# Designing a minibinder against a cupin type-2 domain-containing protein

Target, a cupin type-2 domain-containing protein: MADSDPKAALQRGRFDIGVIAAALPDSATTMLVDTYLTDRPAASARVFRVYRPTPAHYHAGCDEYLYVLSGRGTFWIGDASDEAEFGPGQLLFFERGVVHALPRLIEEPVVFLSVDTPRRAPTDVIFVDPATGTAESFMARNATGSDPA

Starting minibinder: SIAAGMSDAEKKAEYEELSKKVIKRWKEVDAKYEKELDAAEAAGSAKAVAAARVKKTQERNELDRKIGELALELELTKKQFIEWSKPLEEALIQ

A model of the two together, with the target as the first chain:
Amino acid sequence: MADSDPKAALQRGRFDIGVIAAALPDSATTMLVDTYLTDRPAASARVFRVYRPTPAHYHAGCDEYLYVLSGRGTFWIGDASDEAEFGPGQLLFFERGVVHALPRLIEEPVVFLSVDTPRRAPTDVIFVDPATGTAESFMARNATGSDPA
Amino acid sequence: SIAAGMSDAEKKAEYEELSKKVIKRWKEVDAKYEKELDAAEAAGSAKAVAAARVKKTQERNELDRKIGELALELELTKKQFIEWSKPLEEALIQ
Repeated sequence: MADSDPKAALQRGRFDIGVIAAALPDSATTMLVDTYLTDRPAASARVFRVYRPTPAHYHAGCDEYLYVLSGRGTFWIGDASDEAEFGPGQLLFFERGVVHALPRLIEEPVVFLSVDTPRRAPTDVIFVDPATGTAESFMARNATGSDPA
Repeated sequence: SIAAGMSDAEKKAEYEELSKKVIKRWKEVDAKYEKELDAAEAAGSAKAVAAARVKKTQERNELDRKIGELALELELTKKQFIEWSKPLEEALIQ
């Protein structure tokens, strides 16, 4: 029988996502700050705040659901000709392989409940224009202001 | 640059060495915040639970930053970055 990792056991199932969202910092040097609610192979859930527009990108291996907890902005799927607004209570869906962007933040704080399914690999952020980012530069810049101990 | 004069095997060894250290540190961060989260939940403090979750994620993300920085310093190709990051991907189990 294969050994099991005790940390793979079922995680606690209740989260006060409004309080968690309120705990995210008022400012950051990164594009976003997130915190994981669950992080399992079948799916992961985060609450995250966006501090700057996200450029055109896609994920090759996961679908992404973004439920708008607060704020307003714009998004598009495929290309900028189909740009539309989002606001609280709406769900945005980005199928894997589909280019999307959040080009404008209109009313802050912009905060999402996010589900990736299956779990997104750390390397699975592909920017359409490499001048706007790469998976490795995104990983290098995603620190949220904590100094290393 | 650091990448100048390094073979792919040398780059891989360095990348995997840091990755192993980061995976170990992830587990240490998880254990640290497990205690803090349990205590906050027992006290019934939703704010303390939320603060601990955010701080845990921030500490883990700082470790991930080191991985991204090394990938850039070593000038890994996209294929190398994807393939050599598999141990990190496999270690992300909750």

Every structure and outcome here comes from prediction, and no binding has been measured.

## 1. Positions 46, 65 and 82

The first variant changes A to T at position 46, R to K at position 65 and I to A at position 82. The modelled interaction stays about level.

T46 only grazes the target's V19, K65 keeps target A140 but loses A143, and A82 gives up a marginal contact with target T123. The binder shifts, breaking the salt bridge from its E41 to target R12. The starting sequence remains the working design.

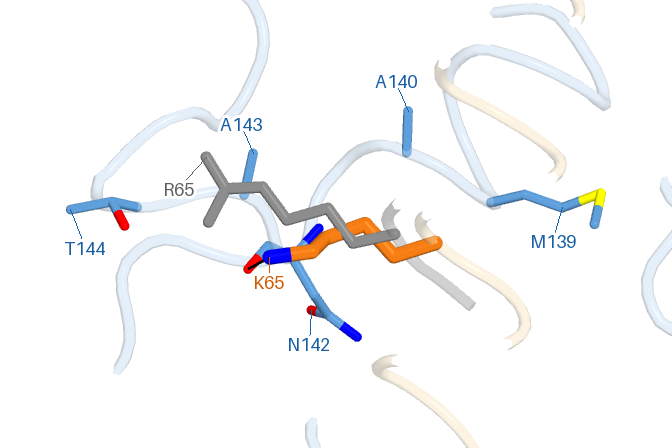
R to K at position 65 near target A140 and A143, with the old side chain gray, the new one orange and target residues blue. These views use one predicted model apiece and draw its polar contacts as dashes; the description keeps to bonds found in a majority of the models.

## 2. Positions 41, 53 and 69

With E to D at position 41, R to F at position 53 and E to D at position 69, the modelled interaction gets weaker.

The binder moves, and the shorter D41 meets target Q11 instead of pairing with R12. D69 loses a faint contact with target A140. F53 preserves the arginine's contacts with target F15, I20 and T35. The lost salt bridge may be the cost, although variant 1 tolerates that loss. None of these substitutions is kept.

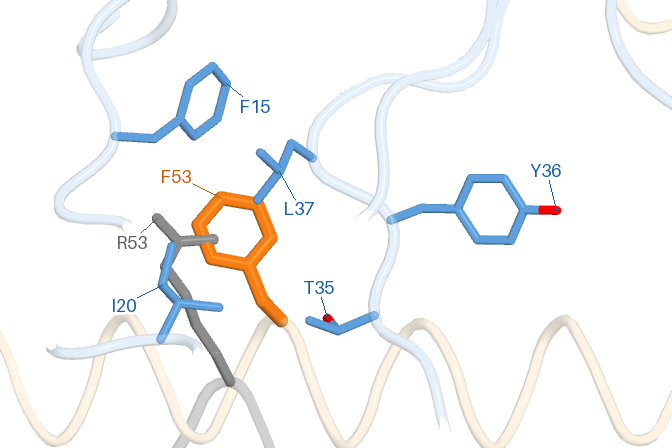
R to F at position 53, with target F15, I20 and T35.

## 3. Positions 50, 54 and 81

Next come A to I at position 50, V to N at position 54 and F to Y at position 81. The modelled interaction weakens sharply, and the binder cannot be placed reliably.

In the working design, A50 lies against target V19 and I20, V54 against A23, L24 and T35, and F81 against T123, A135, E136 and M139. Extra bulk at 50 or added polarity at 54 or 81 could disturb these largely nonpolar contacts. The variant is dropped.

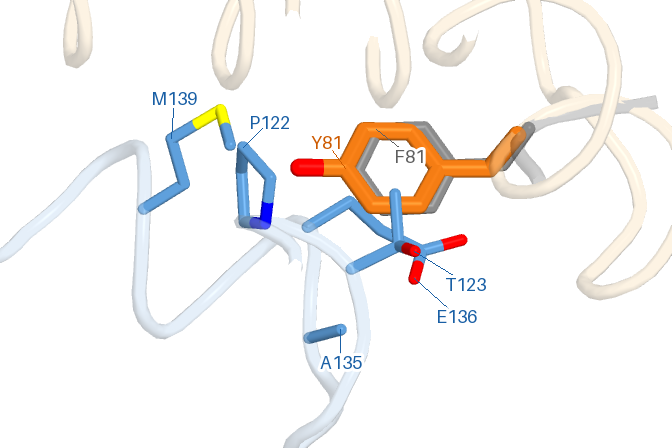
F to Y at position 81, overlaid on the earlier pose near target T123, A135, E136 and M139.

## 4. Positions 46, 50 and 72

Changing A to V at position 46, A to R at position 50 and L to T at position 72 makes the modelled interaction much weaker.

No dependable arrangement emerges. Both alanines originally touch target V19, where a long, charged arginine may fit poorly. Threonine may also be too short to replace L72 against target E136 and S137. The working design stands.

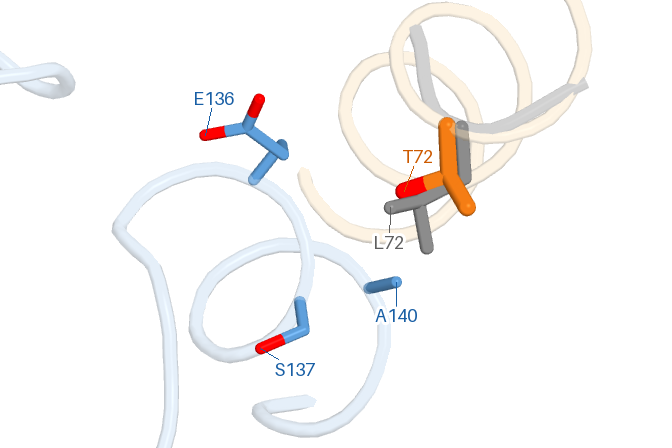
L to T at position 72, superimposed on the earlier pose beside target E136 and S137.

## 5. Positions 57, 81 and 94

This variant carries T to N at position 57, F to K at position 81 and Q to K at position 94. The modelled interaction is far weaker, with its geometry uncertain.

The original T57 hydrogen-bonds to target T35 and the backbone of Y36, while Q94 only brushes target K7. Lysine at 81 puts a charge where a ring meets target A135 and M139. Changing 57 or 81 seems the likelier cause, and all three are discarded.

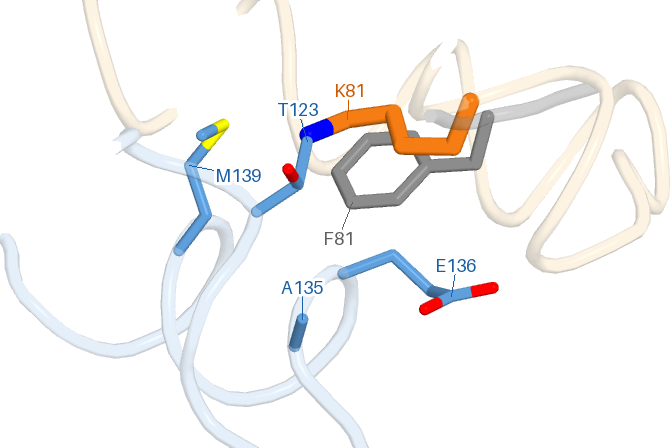
F to K at position 81, overlaid on the earlier pose with target A135, E136 and M139.

## 6. Position 47

A single substitution, K to S at position 47, greatly weakens the modelled interaction.

The binder has no trustworthy placement, yet K47 only skims target V19, so the contacts do not explain the result. Serine's lower helix propensity might unsettle the binder's second helix. Lysine stays.

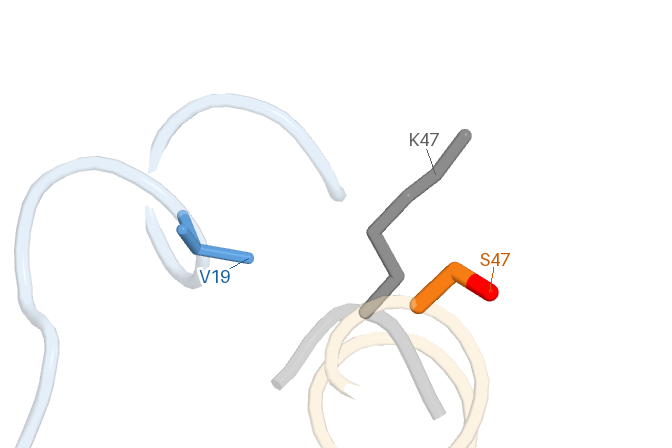
K to S at position 47, superimposed on the earlier pose near target V19.

## 7. Positions 27, 58 and 61

Here the substitutions are K to W at position 27, Q to Y at position 58 and N to S at position 61. The modelled interaction becomes much weaker, leaving the docking unresolved.

In the working design, K27 has no lasting target contact, Q58 rests against target T144, and N61 hydrogen-bonds to target D34. Serine may fall short of that partner, or the new rings may crowd their surroundings. The variant is set aside.

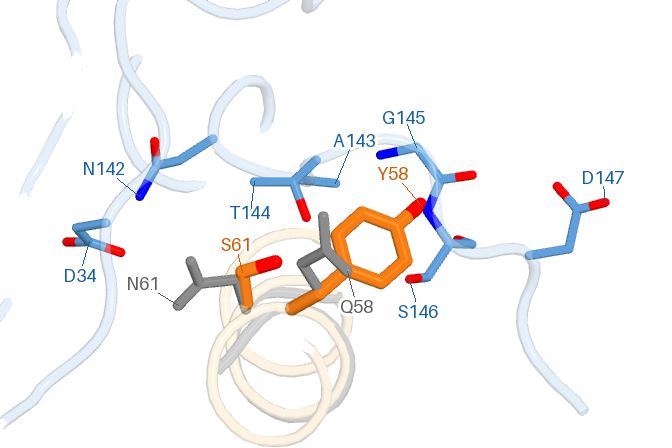
N to S at position 61 and Q to Y at position 58, overlaid on the earlier pose with target D34 and T144.

## 8. Positions 69, 81 and 92

Combining E to L at position 69, F to Y at position 81 and L to I at position 92 leaves the modelled interaction essentially unchanged.

The binder settles differently. L69 reaches target E136 and M139, Y81 leaves the phenylalanine's site for target A121, and I92 trades target P122 for R40 and P41 while keeping R119. Binder R60 and D64 gain salt bridges, and E41 loses its own. Tyrosine at 81 is therefore tolerated in this setting, but nothing is carried forward.

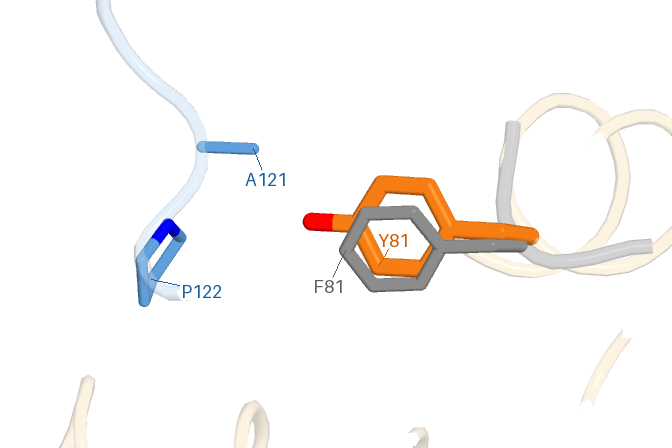
F to Y at position 81 near target A121 and P122, with the old binder laid onto the new pose.

## 9. Position 53

With R to L at position 53 alone, the modelled interaction gets much stronger.

Both side chains touch target F15 and I20, and the backbone hydrogen bond to target T35 persists. Since the partners are unchanged, the gain probably reflects chemistry: leucine covers a hydrophobic patch without bringing a charge to it. Phenylalanine brings no net gain in variant 2, but other substitutions accompany it there. The L53 variant becomes the working design.

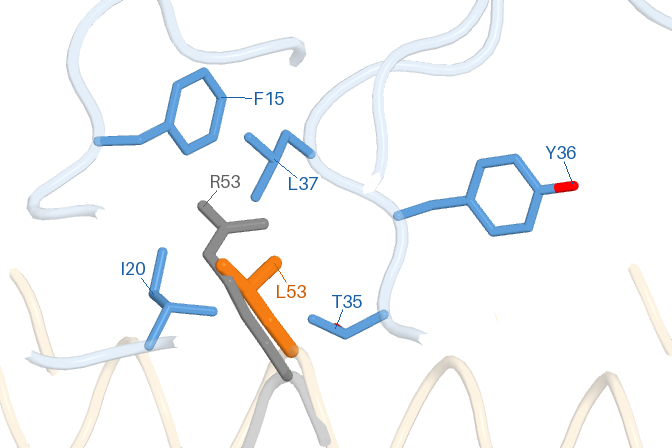
R to L at position 53, with target F15, I20 and T35.

## 10. Positions 41, 68 and 85

The next variant makes E to Q at position 41, G to P at position 68 and S to D at position 85. Its modelled interaction is far weaker, and no convincing complex appears.

Glutamine cannot reproduce E41's salt bridge to target R12. Proline tends to break helices, and G68 lies in the second helix, close to target E136, M139 and A140. S85 only grazes target T123. The effects cannot be separated, and none of the substitutions is retained.

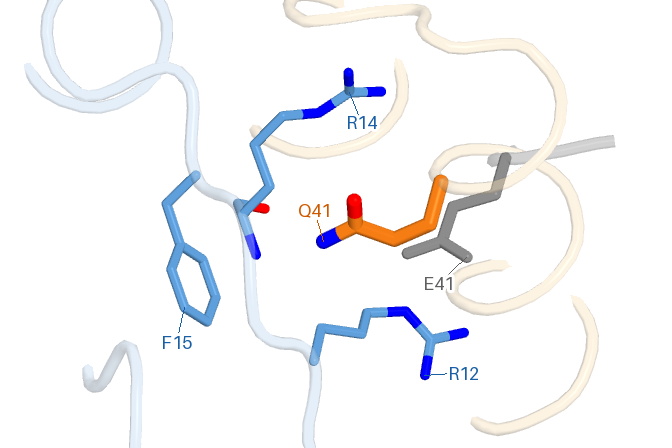
E to Q at position 41, overlaid on the earlier pose near target R12, R14 and F15.

## 11. Positions 38, 46 and 65

Substituting D to A at position 38, A to E at position 46 and R to K at position 65 strengthens the modelled interaction.

E46 keeps contact with target V19 and adds a salt bridge to R14, despite approaching the like-charged D16. K65 touches target A140 and A143 as arginine does. A38 gives up the aspartate's salt bridge to target R12, and binder E34 loses that partner too. The pairing with R14 is a plausible but unisolated source of the gain. All three enter the working design.

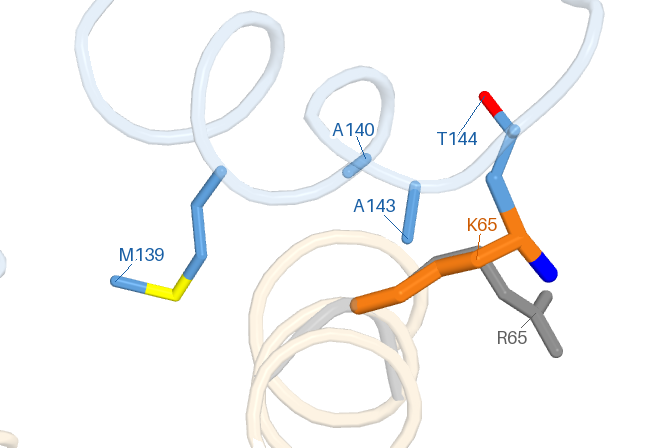
R to K at position 65, with target A140 and A143.

## 12. Positions 53, 62 and 81

After L to A at position 53, E to Q at position 62 and F to Y at position 81, the modelled interaction weakens greatly.

The binder's location is uncertain. Alanine would cover less of target F15 and I20 than leucine, and tyrosine adds a hydroxyl to the ring beside target M139. E62 has only slight contact with target A143. Shrinking L53 is a reasonable suspect, though untested alone. The working design is unchanged.

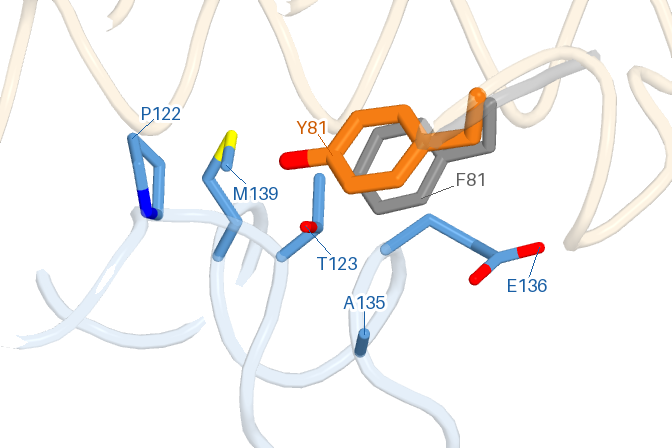
F to Y at position 81, superimposed on the earlier pose near target T123, A135 and M139.

## 13. Positions 38, 50 and 64

This variant takes A to D at position 38, A to V at position 50 and D to I at position 64. The modelled interaction gets stronger.

The restored D38 pairs with target R12 again, as does binder E34. I64 lies against target P122 and M139, nonpolar neighbours that probably suit it better than aspartate. V50 touches target I20 but no longer V19, while binder L53 loses I20 and E46 loses D16 and V19. Binder R60 gains a salt bridge to target D39, and E89 a hydrogen bond to T123. No single substitution can be credited, and all three join the working design.

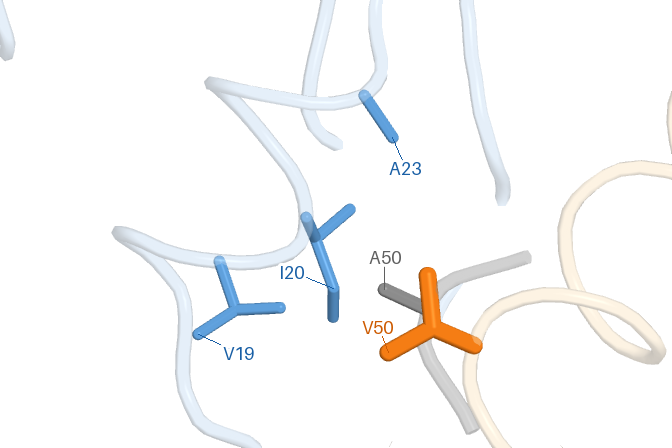
A to V at position 50, with target V19, I20 and A23.

## 14. Position 61

On its own, N to D at position 61 makes the modelled interaction far weaker.

Asparagine donates a hydrogen bond to target D34. Aspartate has a similar shape but places a negative charge beside that acid, and the repulsion probably outweighs its new salt bridge to target R141. The third helix also loses contacts with target R119, A121 and T123. N61 is kept.

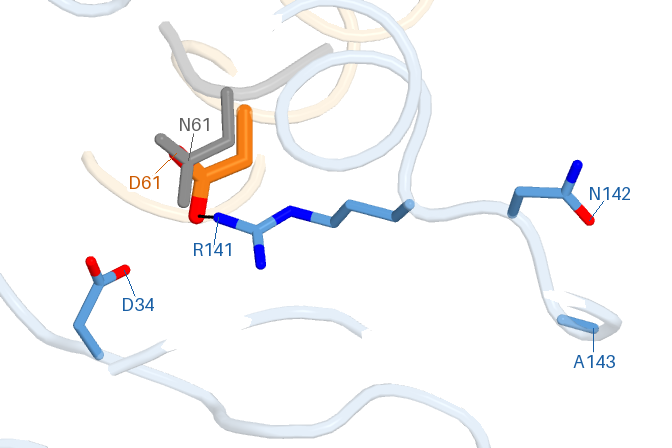
N to D at position 61, with target D34 and R141.

## 15. Positions 57, 72 and 89

With T to I at position 57, L to N at position 72 and E to H at position 89, the modelled interaction is much weaker and its arrangement unclear.

Isoleucine lacks the hydroxyl with which T57 can bond to the backbone of target Y36. Asparagine offers less nonpolar surface against target E136 and S137, and histidine may not preserve E89's hydrogen bond to target T123. Any of these could contribute, and the variant is dropped.

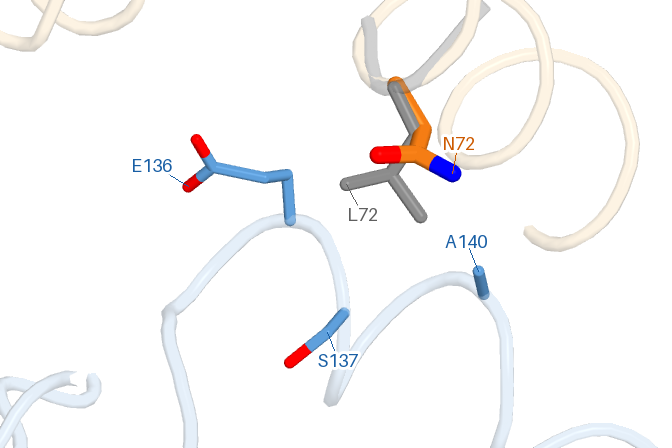
L to N at position 72, overlaid on the earlier pose beside target E136 and S137.

## 16. Position 62

Changing E to L at position 62 makes no appreciable difference to the modelled interaction.

Either side chain only brushes target A143, so added hydrophobicity seems to find little to cover. The working design keeps glutamate.

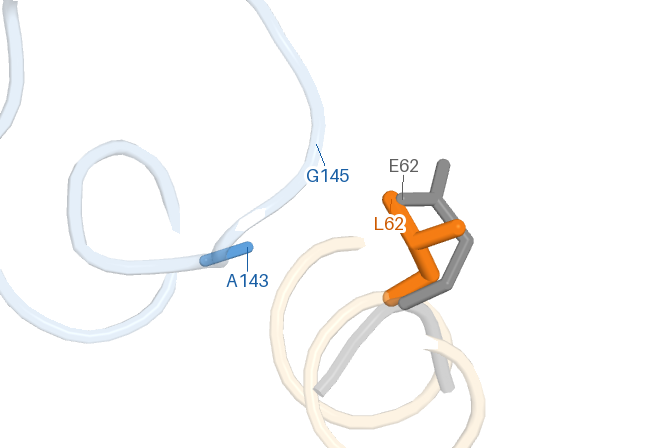
E to L at position 62, with target A143 and G145.

## The resulting design

The best design is variant 13, which differs from the start by E46, V50, L53, I64 and K65. Its modelled interaction is much stronger than the starting one, and the interface is predicted with confidence.

Final sequence: SIAAGMSDAEKKAEYEELSKKVIKRWKEVDAKYEKELDAAEAAGSEKAVVAALVKKTQERNELIKKIGELALELELTKKQFIEWSKPLEEALIQ

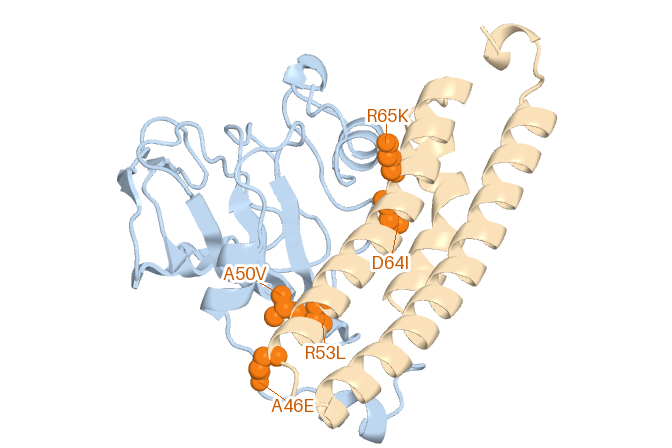
The final complex, with the target pale blue, the binder pale orange and side chains that differ from the start as orange spheres.

## What the target wants

The predictions favor nonpolar side chains on the target's hydrophobic patches. The clearest case is binder L53 against target F15. Binder V50 against target I20, I64 against P122 and M139, F81 against A135 and M139, and L72 against E136 and S137 fit the pattern, although their individual contributions are untested.

Around these patches, the predictions favor complementary polar groups. Acidic binder residues at 34, 38 and 41 surround target R12, E46 pairs with R14, and basic R60 and K78 meet target D39 and E136. Binder N61 supplies a neutral donor to target D34, while T57 and E89 hydrogen-bond to the target's Y36 backbone and T123.

The firmest things to avoid, on these predictions, are aspartate at 61, serine at 47 and a return to arginine at 53. Alanine at 53, arginine at 50, lysine at 81, proline at 68 and polar replacements at 54 or 72 also look unfavorable, but that evidence comes only from combined substitutions.